Tuning an antibody Fv against a bacterial four-helix bundle

The starting design is an antibody Fv that rests its heavy-chain loops and its third light-chain loop against the helices of its target, a bacterial four-helix bundle protein. All structures and binding outcomes here are computed rather than measured.

Target sequence: MRTEKSIVYKKAFDFSVRIVNLHKYLSDEKREYTLGKQVLRSGTSIGANIREGLEGQSRKDFVAKLSIALKEAAETEYWLELLNATEILEERIAKSLLTDVKEIIEILNSIIKTTRNSVDSK

Starting design: VH: QVELVQSGAEVKKPGESLKISCKGSGYTFTDYDIGWVRQAPGKGLEWMGIIDPEDSSTRYSPSFQGQVTISADKSISTAYLQWSSLKASDTAMYYCARAVSDAYDWYFDYWGQGTLVTVSS VL: DIALTQPASVSGSPGQSITISCTGTSSGLKGNAEISWYQQHPGKAPKLMIYEDSKRPSGVSNRFSGSKSGNTASLTISGLQAEDEADYYCSSLDQLLRELVFGGGTKLTVL

Binder residues carry H: for the heavy chain or L: for the light chain, and target residues have no prefix. Numbering is sequential along each chain, not an antibody scheme.

From CDR-H3, H:A103 nestles against F13, D14 and V17, while H:Y104 leans on V17. From CDR-L3, L:L96 lies against N21, L22, Y25 and I93, and L:L97 against R92 and I93. Salt bridges join H:D55 to K11, H:R59 to D100 and L:E99 to R92. Each round makes a change to the current lead, the best design so far, and is judged against it.

1. Relative to the starting design, H:S101G makes the Fv a far poorer predicted binder. The CDR-H3 serine only grazes K10, yet with glycine the complex has no reliably predicted arrangement. So light a contact hardly explains the loss. Glycine frees the backbone, so one possibility is that the loop holds its shape less well. The serine stays.

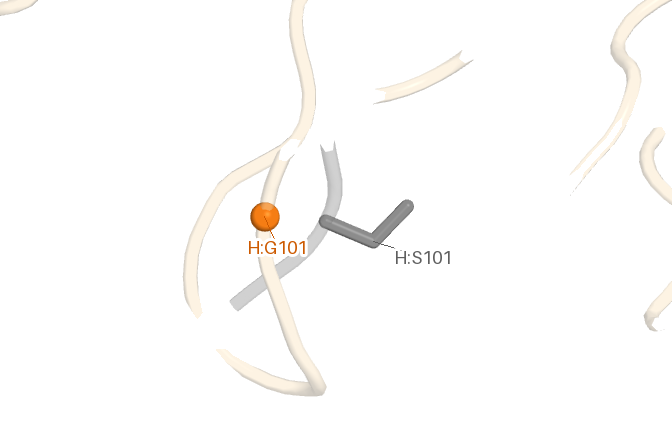
H:S101G laid onto the earlier design's pose, with no target residue near enough to draw; close-ups show the old side chain in gray, the new in orange and any target residues in blue. Throughout, dashed lines are the polar contacts of just the one model drawn; the discussion ignores those that don't recur across predictions.

2. H:R59Q: predicted binding deteriorates sharply versus the current lead. This CDR-H2 arginine forms a salt bridge with D100, although it also sits near the like-charged R18. Neutral glutamine can neither form that bridge nor suffer that repulsion, and the variant cannot be placed on the target with confidence. The bridge seems to be worth more than the repulsion costs, and the arginine is kept.

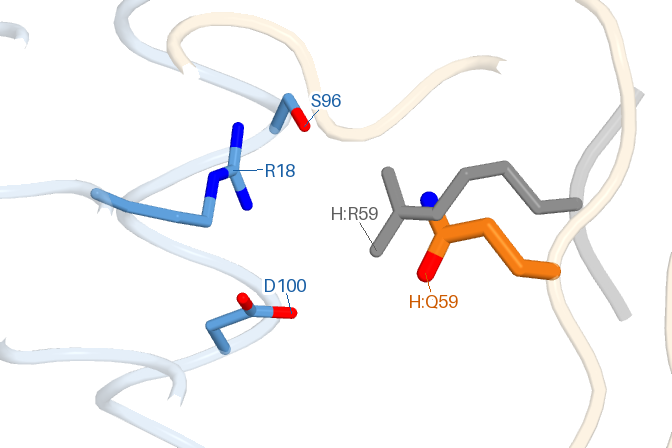
H:R59Q with target residues R18, S96 and D100.

3. With L:E34K, modelled affinity rises steeply. Neither glutamate nor lysine makes a lasting contact with the target from this CDR-L1 position, so direct contacts do not explain the gain. Reversing the charge may alter the electrostatics around the nearby loops or the way they settle, but that is conjecture. This variant becomes the current lead.

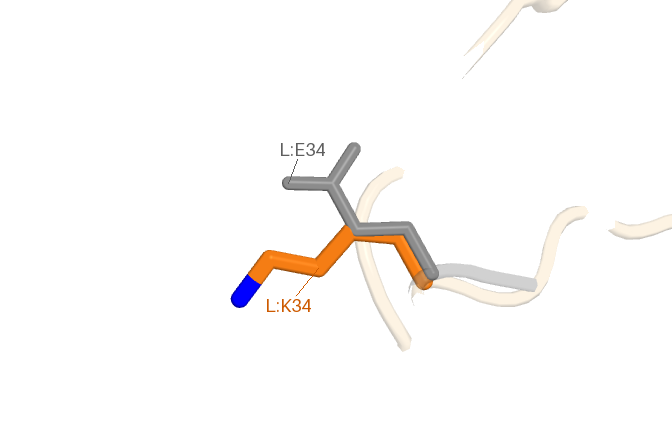
L:E34K, with no target residue near enough to draw.

4. I'd call L:S26T neutral for predicted binding. Threonine keeps serine's hydroxyl and adds a methyl group, but neither residue engages the target consistently from this spot in CDR-L1. The extra bulk appears to have little to act on, and the change is not carried forward.

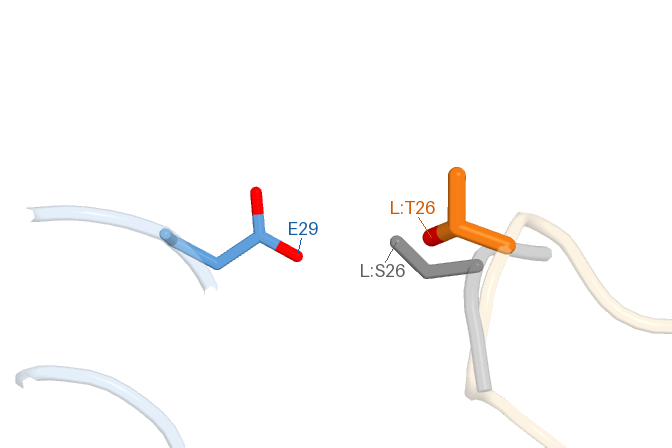
L:S26T with target residue E29.

5. The verdict on L:R98G is greatly reduced predicted binding. In the current lead, this CDR-L3 arginine lies against D14 and R18 and forms a salt bridge with D14. Glycine keeps only a faint touch on R18. Elsewhere, L:L96 loses its packing against N21, and H:D55 comes near the like-charged E103. L:L97 gains backbone hydrogen bonds to R18 and S96, but these apparently cannot make up for the losses. The arginine stays.

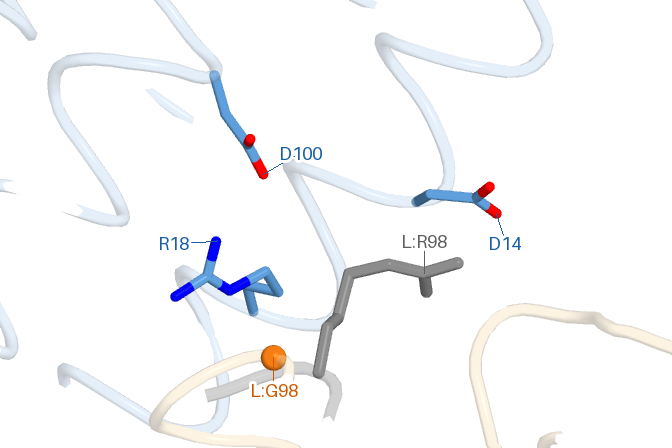
L:R98G with target residues D14, R18 and D100.

6. Relative to the current lead, L:S26K gives an equivalent predicted binder. A lysine could in principle pair with E29 on the target, but like the serine it finds no stable partner. A charge in the neighborhood does not guarantee a salt bridge, and the lead is unchanged.

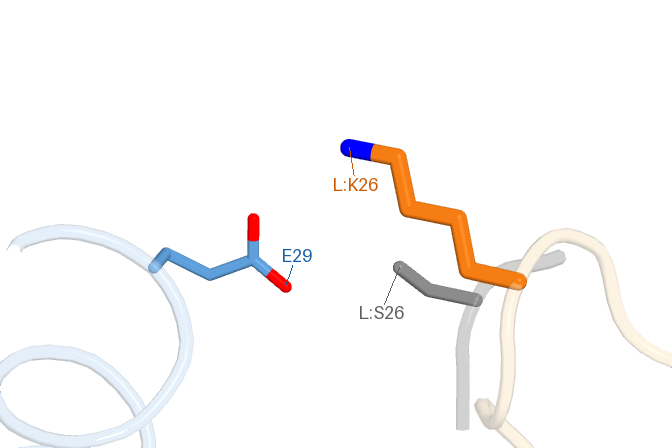
L:S26K with target residue E29.

7. H:Y104T: predicted binding holds steady versus the current lead. The CDR-H3 tyrosine rests on V17, which the much smaller threonine only brushes. Giving up that packing at no clear cost suggests that the aromatic ring contributes little overall. With no clear gain either, the lead keeps its tyrosine.

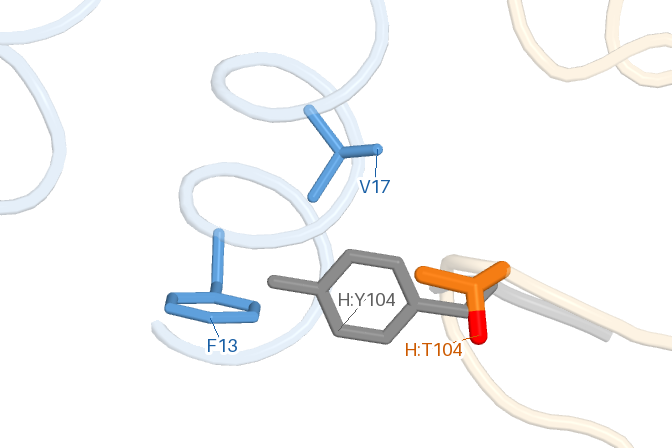
H:Y104T with target residues F13 and V17.

8. With L:R98D, modelled affinity falls steeply. Aspartate still lies against R18, but it loses the packing and salt bridge with D14 and puts a negative charge near D100. L:L96 again loses its contact with N21, while H:D52 gains a salt bridge to K10. With two acidic target residues within reach, this position looks like a poor home for another acid. The change is dropped.

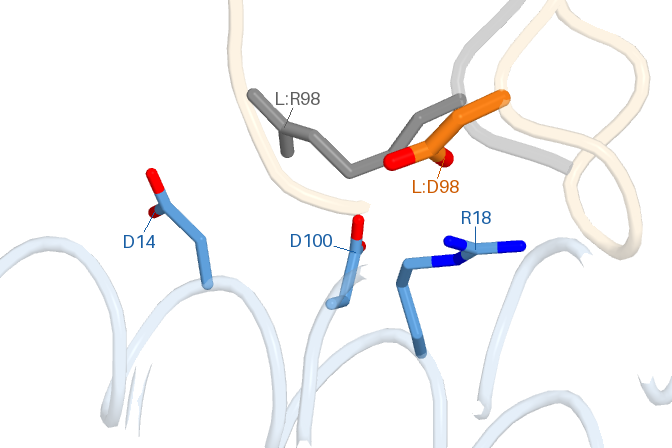
L:R98D with target residues D14, R18 and D100.

9. I'd call L:Q95L a winner for predicted binding. The CDR-L3 glutamine touches V17 and hydrogen bonds to N21. Leucine gives up both interactions and packs against N21 instead, while H:P62 picks up a contact with R92. A hydrogen bond at an interface has to repay the cost of stripping water from its partners, so a snug nonpolar side chain may be the better bargain here. The change joins L:E34K in the current lead.

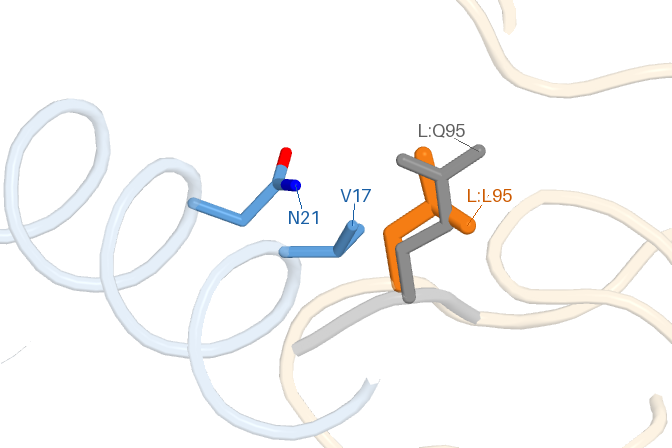
L:Q95L with target residues V17 and N21.

10. The verdict on L:R98K is reduced predicted binding. Lysine preserves the salt bridge with D14 and the contact with R18, and it avoids arginine's closeness to the positive K10. However, it no longer packs against D14, and H:P62 loses its contact with R92. The penalty is milder than those for glycine and aspartate on the previous lead, which suggests that positive charge does part of the job and arginine's broad, flat tip adds to it. Arginine is retained.

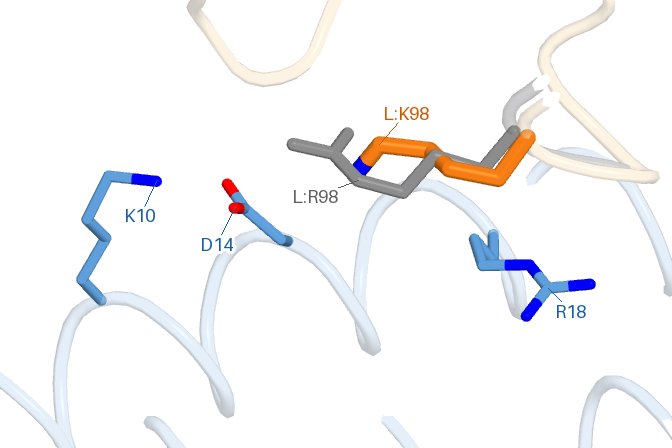
L:R98K with target residues K10, D14 and R18.

11. Relative to the current lead, H:Y104T makes the Fv a better predicted binder. As in round 7, firm packing on V17 gives way to a glancing touch, and this time the H:P62 contact with R92 also disappears. These contacts do not account for the gain. The only sequence difference from round 7 is L:Q95L, and the original glutamine also touched V17, so the two positions may influence each other. The threonine is carried forward.

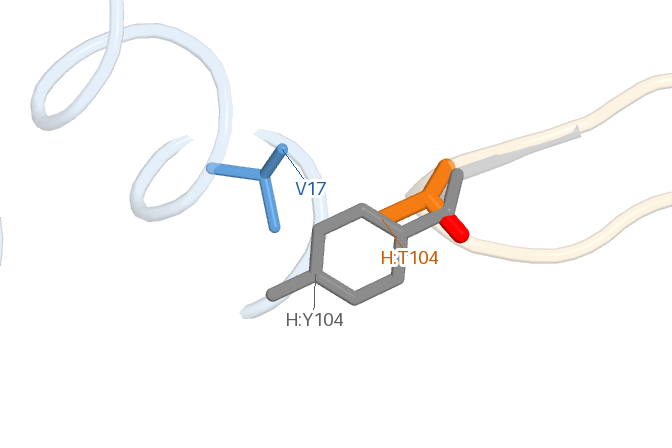
H:Y104T with target residue V17.

12. With H:A103V, modelled affinity drops a long way. Alanine's lone methyl group fits against F13, D14 and V17, whereas valine keeps F13 and V17 but loses D14. Valine branches right next to the backbone, which may keep CDR-H3 from seating as closely on the helix. The alanine stays.

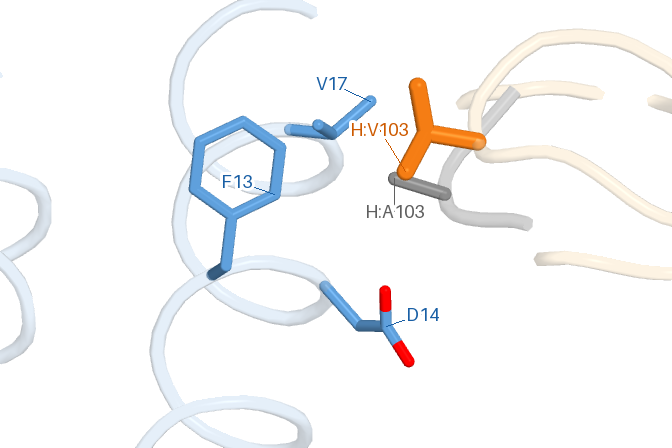
H:A103V with target residues F13, D14 and V17.

13. I'd call H:S57G neutral for predicted binding. The CDR-H2 serine hydrogen bonds to K11, and glycine has no persistent contact with the target. That bond seems dispensable, perhaps because K11 also has a salt bridge with H:D55. The current lead is unchanged.

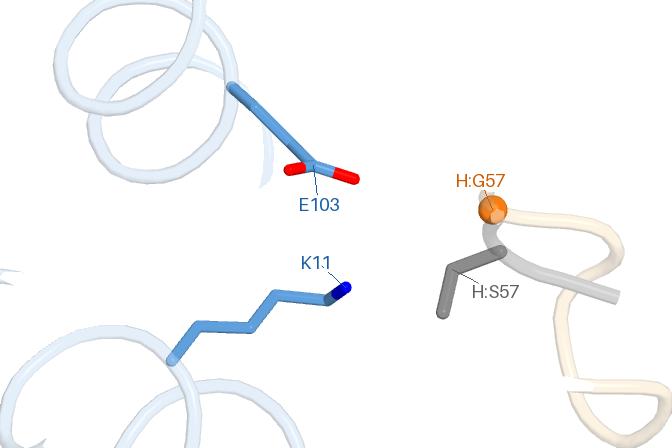
H:S57G with target residues K11 and E103.

14. The verdict on H:A103Y is reduced predicted binding. Tyrosine holds on to F13 and D14 but loses V17. It costs less than the smaller valine did, so size alone cannot be the explanation. More likely, alanine suits this spot because it meets F13, D14 and V17 together, which neither replacement manages. The change is not kept.

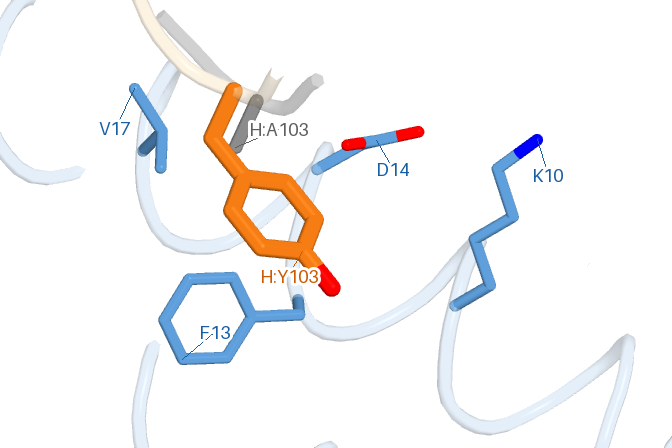
H:A103Y with target residues K10, F13, D14 and V17.

The best design in the series is the one from round 11, carrying L:E34K, L:Q95L and H:Y104T. It is predicted to bind far better than the start, and its interface is modelled with confidence.

Final design: VH: QVELVQSGAEVKKPGESLKISCKGSGYTFTDYDIGWVRQAPGKGLEWMGIIDPEDSSTRYSPSFQGQVTISADKSISTAYLQWSSLKASDTAMYYCARAVSDATDWYFDYWGQGTLVTVSS VL: DIALTQPASVSGSPGQSITISCTGTSSGLKGNAKISWYQQHPGKAPKLMIYEDSKRPSGVSNRFSGSKSGNTASLTISGLQAEDEADYYCSSLDLLLRELVFGGGTKLTVL

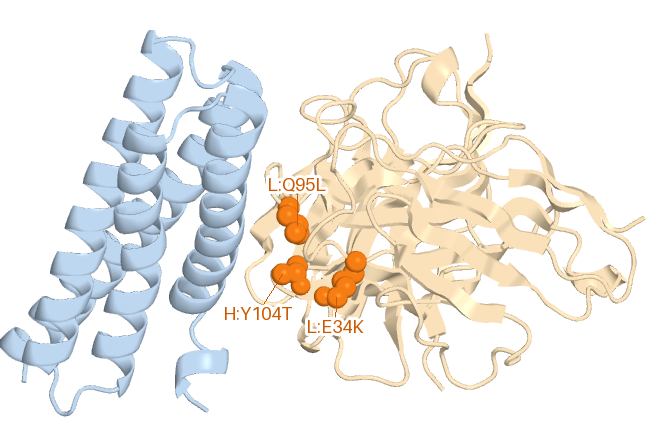
The whole final complex, with the target in pale blue, the binder in pale orange and the side chains that differ from the start as orange spheres.

So what does this target want? The predictions favor close packing on its helices, supported by matched charges. Alanine is the best residue tried at H:103, against F13, D14 and V17, and leucine is preferred to glutamine at L:95, against N21. L:L96 and L:L97 cover the patch around L22, Y25 and I93, though neither was varied. Arginine is favored at H:59, facing D100, and at L:98, facing D14. The final model also pairs H:D55 with K11, and both L:D1 and L:E99 with R92, but these bridges were not tested individually.

The predictions also favor lysine over glutamate at L:34, despite its lack of a direct contact, and threonine over tyrosine at H:104 once L:L95 is present. L:26 and H:57 tolerate the changes tried. The changes to avoid are glycine at H:101, glutamine at H:59, valine or tyrosine at H:103, and replacing the arginine at L:98, above all with a residue that removes or reverses its charge.